The target is a Tat pathway signal sequence domain protein from a Betaproteobacteria bacterium.

Target sequence: MKLSNLLKNGIAALIAITATIAFAQSQNVDSKGVAMKGFDPVSYFVDAKPSQGMETFMAKHEGATYLFSSEKNRDLFIAQPAKYTPQYGGFCAFGAAKGGKFEIDPIAYTVVDNKLYLNKNKTVQKLWTADVPGFISQADRNWPQLPNK

Starting binder sequence: SAVFDELDGFDPSNPGSPRSREMARKLQRKMVQLVQANRRNRSGEKDQQIVRLMRFQDKFTDEELEEALRIVLAEQ

Predicted complex (target, then binder):
Amino acid sequence: MKLSNLLKNGIAALIAITATIAFAQSQNVDSKGVAMKGFDPVSYFVDAKPSQGMETFMAKHEGATYLFSSEKNRDLFIAQPAKYTPQYGGFCAFGAAKGGKFEIDPIAYTVVDNKLYLNKNKTVQKLWTADVPGFISQADRNWPQLPNK
Amino acid sequence: SAVFDELDGFDPSNPGSPRSREMARKLQRKMVQLVQANRRNRSGEKDQQIVRLMRFQDKFTDEELEEALRIVLAEQ
């Protein structure tokens, strides 16, 4: 009885400490905090193609470092970051639709309704594009809770 | 555990070897068969199998991964 209460309190404290320490990663970044494997998020919109960013052109947003292929693209991003950041924290959009967080290939991309979607690779992208509205609906439903899982 | 026994022939230091490719293909077929055989699977359980296929995709060629995912998705 008294020992049972101590165990319950100890378990609750361990769960709370674990939950506090184990913050879910909401942004897909490498060990240096760089998003999108260093590809320029603005280039997908203004050039309709992925471009490698440079460390000389960078900006931080929501705990992620973004690199840009030009000063112009960095300045566009700084003015409107939400316009250019990838959906689902930069994780694979197909994975998000299925309840998992996966890495991406910057060349496996689609822009739909002015939003950037990334996929793990071109193979997954091919499958994702077969039902874009359906997978977006599933990922939109899953994503609010997925970073915390 | 029986499904993962199929990985005993997979050599992570040489994933492209003929033996490793044969074991990966056998695993791919078994995972697809398990999903197809369980027609009672709820949508969430099928989603978990798709996530598992994607977690093992470093053992699959692009063609093997696409084939498996198309079969599982065809019930969507």

Every structure and binding outcome here comes from prediction, and none has been measured.

## Round 1

The starting binder has no reliable pose on the target, so its residues have no known partners. What happens with M54Q and R55E in its third helix and L65V in its fourth?

The variant is inferior by the score. It also lacks a reliable pose, leaving no contacts to explain the decline.

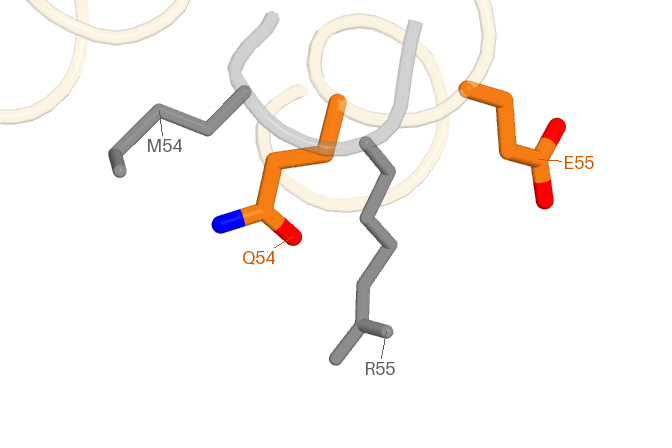
M54Q and R55E, with the old binder overlaid on the new pose and no target residue in range; close-ups show old side chains gray, new ones orange and target residues blue. Each close-up shows one of several predicted models, with close polar atoms joined by dashes; the text goes by what most predictions agree on, which may be fewer bonds.

## Round 2

How does the starting binder respond to D47A, R55K and Q57E, three helix 3 mutations at positions with no established contacts?

Predicted affinity decreases. The placement remains uncertain and offers no explanation, so the start stays the running best.

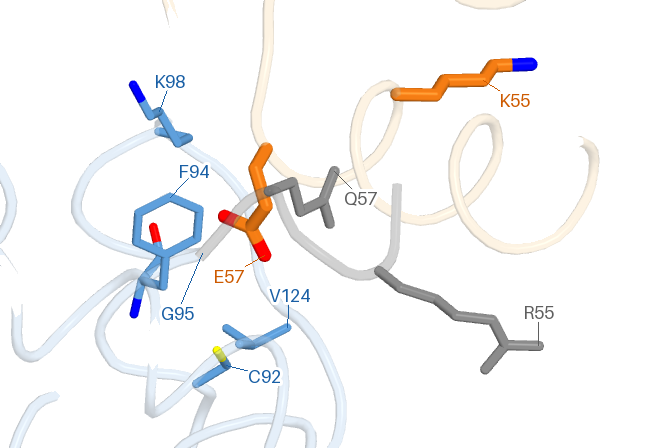
Q57E and R55K near target F94, K98 and V124, with the old binder overlaid on the new pose.

## Round 3

What about M54K in helix 3 with D62E and L69M in helix 4, again without known partners?

The set is expected to hurt. No dependable binding arrangement emerges from which to read a cause.

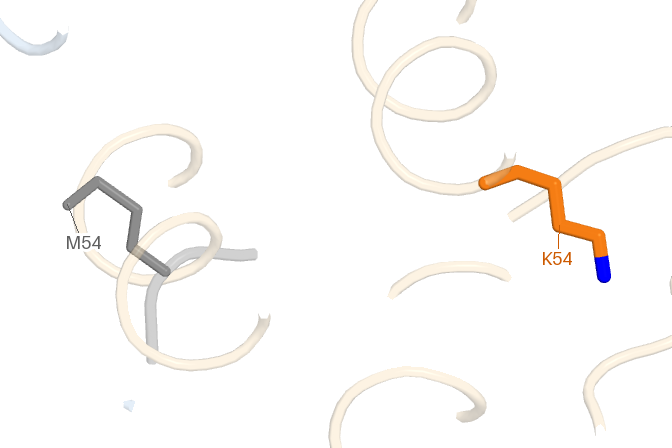
M54K, with the old binder overlaid on the new pose and no target residue close enough to draw.

## Round 4

Binder R25 in helix 2 and E66 in helix 4 have no defined contacts either. What do R25T and E66D do?

Predicted affinity increases greatly, and this variant becomes the running best. The binder now settles on the target, with D66 grazing target T123 and T25 making no lasting contact. So little direct contact cannot explain the gain, and the effect may be indirect.

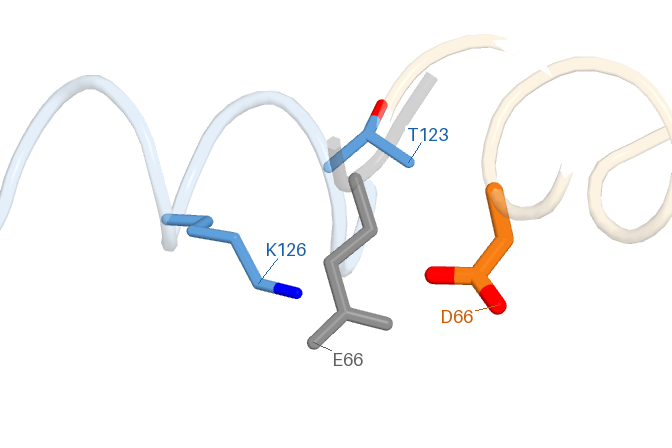
E66D beside target T123 and K126, with the old binder overlaid on the new pose.

## Round 5

In binder helix 3, I50 rests against target F94 and K98, while D58 forms a salt bridge with target K120. How do I50Y and D58Y fare?

They are predicted to impair binding severely, and the pose becomes unreliable. Tyrosine may be too bulky at 50, and it cannot supply the negative charge at 58. Either could be responsible.

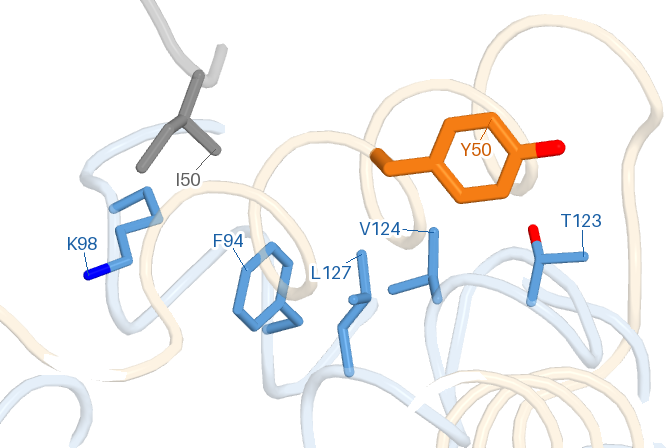
I50Y near target F94 and K98, with the variant overlaid on the earlier pose.

## Round 6

Besides I50's contacts, binder D66 brushes target T123, and L69 lies against target T123 and K126. What follows from I50V, D66R and L69A?

The modelled interface deteriorates sharply, and no trustworthy pose remains. Valine and alanine both offer less nonpolar surface, and arginine brings positive charge near target K126, all plausible costs.

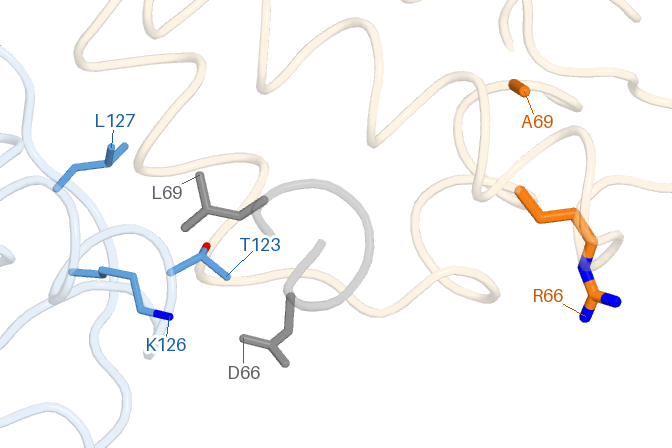
L69A and D66R near target T123, K126 and L127, with the variant overlaid on the earlier pose.

## Round 7

Binder V35 in helix 2 just reaches target F94 and F135, D62 sits near the like-charged target D105, and D66 skims target T123. What is the effect of V35L, D62Q and D66Q?

The variant is far inferior by the score and has no firm placement. Any relief of repulsion at 62 seems outweighed, perhaps by crowding at 35 or by losing two acids near a lysine-rich surface.

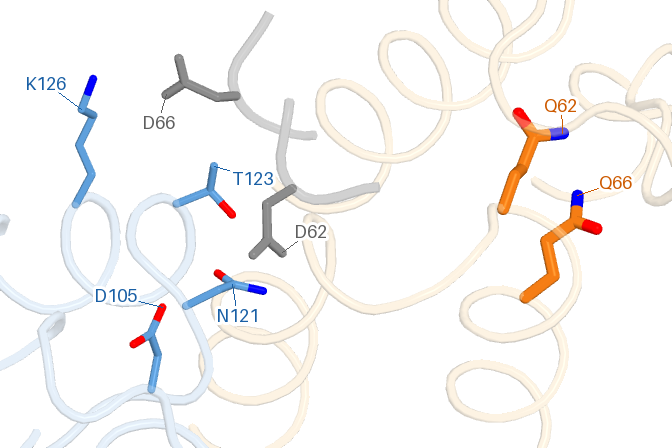
D62Q and D66Q near target D105, T123 and K126, with the variant overlaid on the earlier pose.

## Round 8

Binder D47 in helix 3 lies against target K98 and forms a salt bridge with it. V35 lightly meets the target's two phenylalanines, and L69 covers target T123 and K126. How do V35A, D47Y and L69I perform?

Predicted affinity decreases steeply, and the docking is no longer dependable. Tyrosine cannot keep the salt bridge, a likely cost, though the smaller residue at 35 and the altered branching at 69 may contribute.

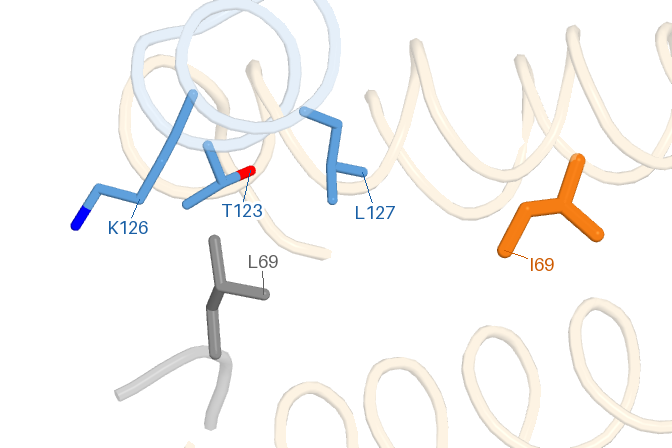
L69I near target T123, K126 and L127, with the variant overlaid on the earlier pose.

## Round 9

Binder M54 nestles among target F94, G95, F102, K120 and V124, and D47 pairs with target K98. What comes of D47W and M54L?

The pair is expected to hurt badly, and the model cannot place the binder with confidence. Tryptophan removes the charge at 47, while branched leucine may fit the pocket less well than flexible methionine.

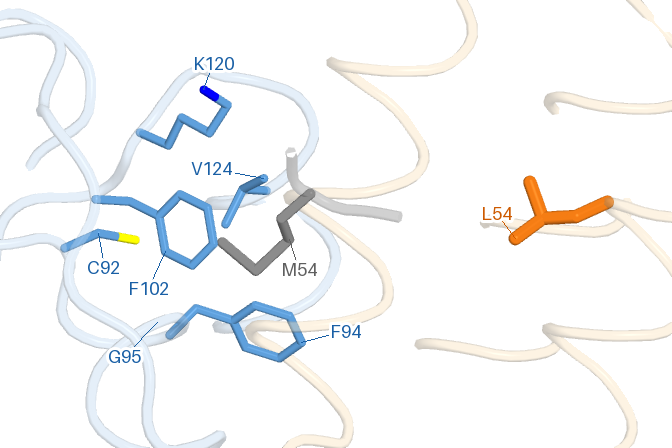
M54L among target F94, G95, F102, K120 and V124, with the variant overlaid on the earlier pose.

## Round 10

In binder helix 3, R55 leans on target F102 and Q57 hydrogen-bonds to target N121. What happens with R55L and Q57W?

The modelled interface deteriorates greatly. L55 still meets F102, but W57 trades the hydrogen bond for packing against target K120 and V124. Binder L69 gains target L127, while D47 stops packing against target K98, M54 loses V124, and D62 is no longer near target D105. The large ring may disturb the surrounding fit.

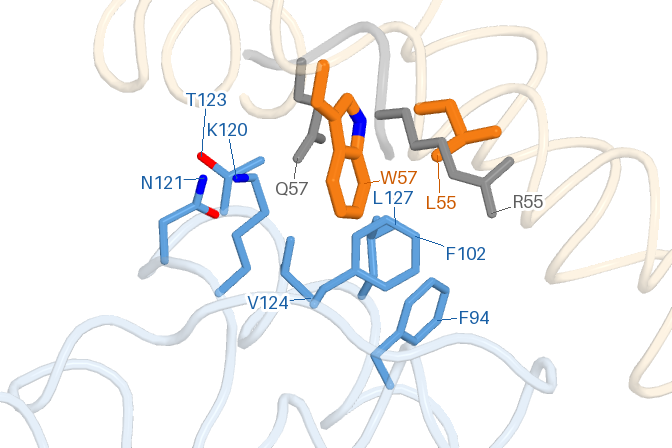
Q57W and R55L with target F102, K120, N121 and V124.

## Round 11

Binder D58 pairs with target K120, and L69 sits against target T123 and K126. How does the design take D58E and L69R?

Predicted affinity decreases. Both new residues retain those interactions, so the contacts alone do not explain it. A longer acid may pair less favorably, or arginine may be unwelcome beside the positive K126.

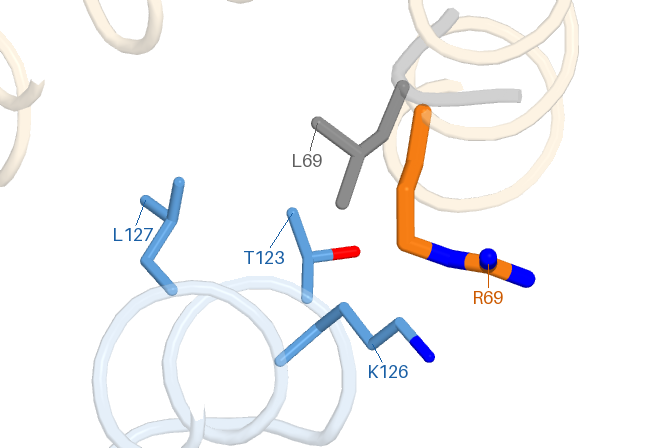
L69R with target T123, K126 and L127.

## Round 12

Binder R39 in helix 2 forms a salt bridge with target D131, D47 forms one with target K98, and I50 touches target F94 and K98. What results from R39K, D47E and I50L?

These mutations are predicted to impair binding heavily, leaving no credible pose. Each preserves charge or hydrophobicity, which suggests that length or shape matters at one or more of these positions.

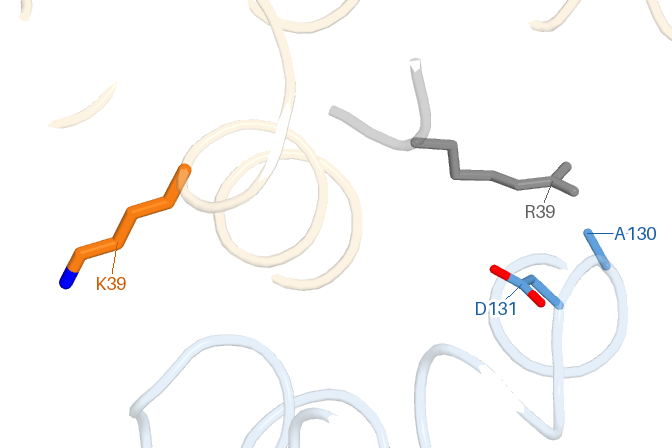
R39K near target A130 and D131, with the variant overlaid on the earlier pose.

## Round 13

Binder R55 contacts target F102, and Q57 reaches target N121. What if R55L is combined with Q57N?

The result is far inferior by the score. L55 keeps F102, N57 touches target K120 without the hydrogen bond, and binder D66 gains a salt bridge to target K126. Both a larger and a smaller residue at 57 lose the N121 bond, which may be the problem, but both come with R55L, an equally possible cause.

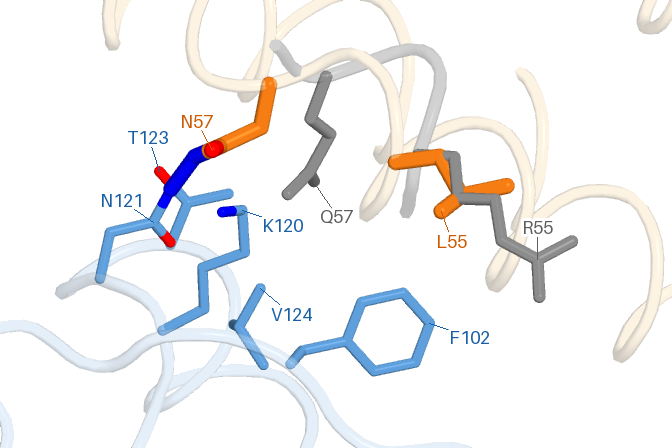
Q57N and R55L with target F102, K120 and N121.

## Round 14

Binder D47 pairs with target K98, Q57 bonds to target N121, and L73 in helix 4 rests on target K126. Where do D47Q, Q57Y and L73Y lead?

Predicted affinity decreases drastically, and the binder's position becomes uncertain. Neutral glutamine cannot form a salt bridge, and tyrosine probably cannot reproduce the bond at 57. The part played by L73Y is unclear.

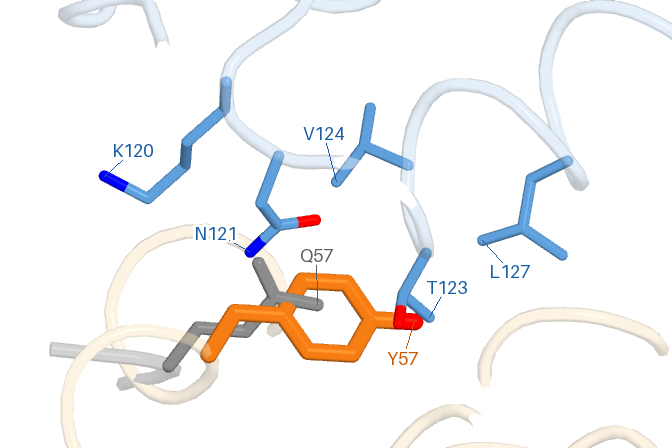
Q57Y with target K120, N121 and V124.

## Round 15

Binder Q28 in helix 2 grazes target T123, I50 meets target F94 and K98, and D58 pairs with target K120. What do Q28R, I50S and D58E bring?

They are expected to hurt greatly, and no stable placement is found. Small, polar serine seems a poor partner for a phenylalanine ring, although the other mutations may share the blame.

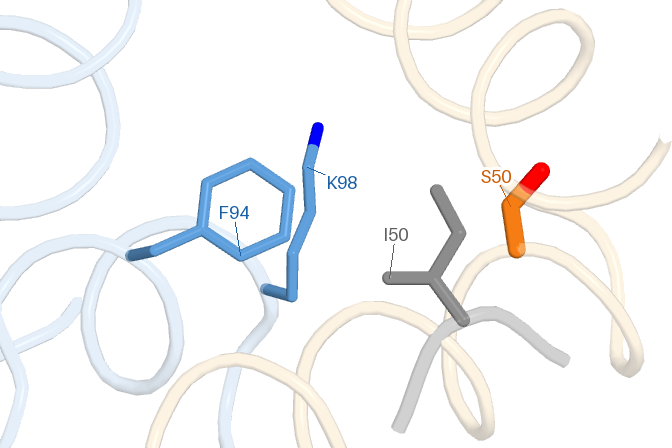
I50S near target F94 and K98, with the variant overlaid on the earlier pose.

## Round 16

Binder R39 is salt-bridged to target D131, and L73 lies on target K126. How much do R39H and L73Q matter?

Predicted affinity is essentially unchanged, and the running best stands. H39 only brushes D131 and Q73 has no lasting partner, while binder D66 gains a salt bridge with K126. The old contacts may be dispensable, or the new bridge may compensate.

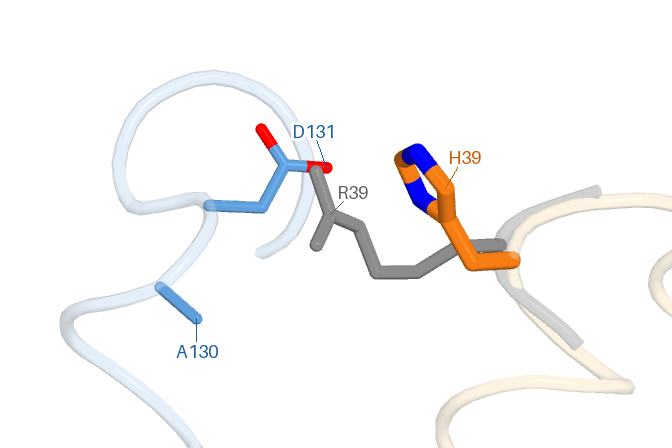
R39H with target A130 and D131.

## Round 17

Binder R42, in a loop, touches target Q138 and lies near the like-charged target K98 and R141. D47 pairs with K98, and L69 contacts target T123 and K126. What is the outcome of R42A, D47Q and L69T?

The modelled interface deteriorates markedly. The binder shifts, and none of the new residues holds a contact. Binder M31 also leaves target L127, and Q57 loses its bond to target N121. Losing support at 47 and 69 probably outweighs any relief of repulsion at 42.

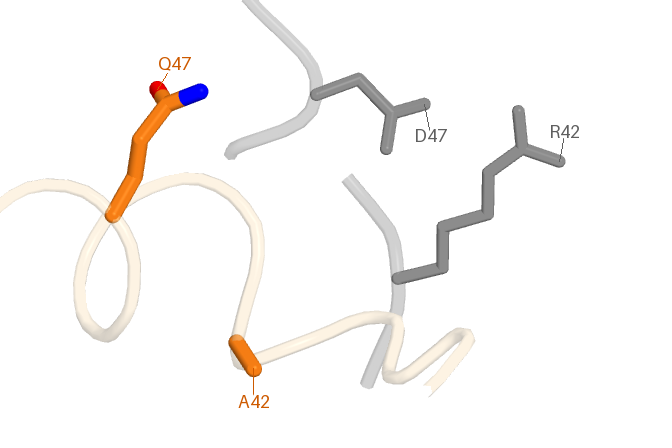
R42A and D47Q, with the old binder overlaid on the new pose and no target residue in range.

## Round 18

Binder R42 faces the target's positive K98 and R141, D66 just touches target T123, and A68 in helix 4 has no regular partner. What do R42P, D66E and A68G do?

They are predicted to improve binding, and all three enter the running best. E66, the starting residue restored, sits more fully against T123, while P42 and G68 make no persistent contact. Removing the repulsion at 42, this time with D47 and L69 intact, may help, as may glutamate's longer reach.

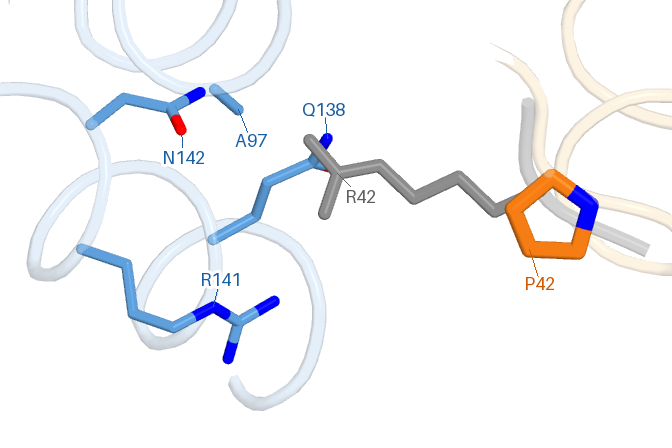
R42P with target A97, Q138, R141 and N142.

## Round 19

Binder M31 in helix 2 rests against target L127, and G68 has no regular partner. What changes with M31L and G68A?

The variant is about equal by the score and is not kept. L31 retains L127, and A68 stays clear of the target. Binder V35 and R39 gain packing on target F94 and F135 respectively, while M54 loses target G95 and K120. These changes may cancel out.

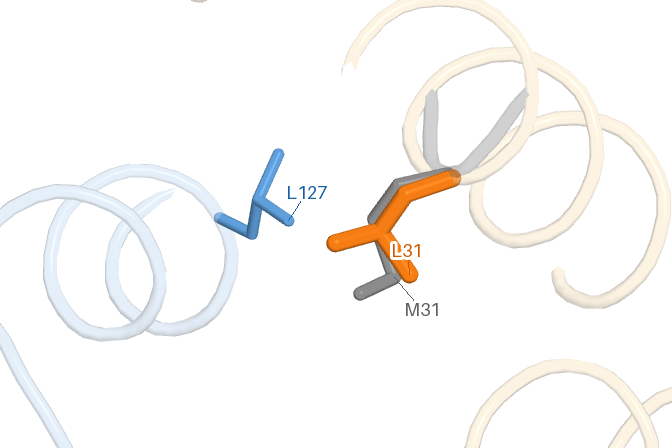
M31L with target L127.

## What the predictions favor

The overall best is the round 18 design, far superior to the start by the score and with a confidently modelled interface. It differs from the start by R25T, R42P and A68G.

Final binder sequence: SAVFDELDGFDPSNPGSPRSREMATKLQRKMVQLVQANRRNPSGEKDQQIVRLMRFQDKFTDEELEEGLRIVLAEQ

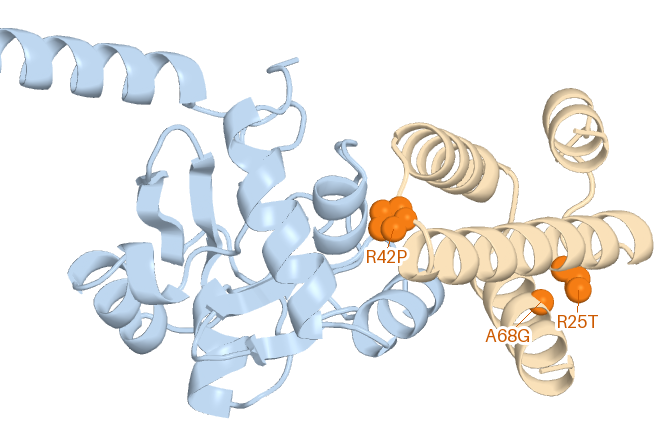
The final complex, with the target pale blue, the binder pale orange and side chains that differ from the start as orange spheres.

Every round changes several residues, so preferences at single positions are inferences. The predictions favor a nonpolar center on binder helix 3, with I50, V51 and flexible M54 covering the target patch around F94, K98 and F102. Short acids flank it, D47 for target K98 and D58 for target K120. Binder Q57 hydrogen-bonds to target N121, and R55 rests on target F102.

Binder helix 4 adds E66 against target T123 and nonpolar L69 against target T123 and K126. From helix 2, Q28 hydrogen-bonds to T123, and methionine or leucine at 31 meets target L127. Binder positions 39 and 73 look more forgiving, at least for histidine and glutamine together.

The predictions argue against neutralizing or lengthening the two aspartates, reshaping 50, 54 or 69, and placing aromatic rings at 47, 50, 57 or 58. Positive charge near the target's lysines also looks best avoided. The final design drops the starting arginines at 25 and 42, a reminder that useful mutations need not add a contact of their own.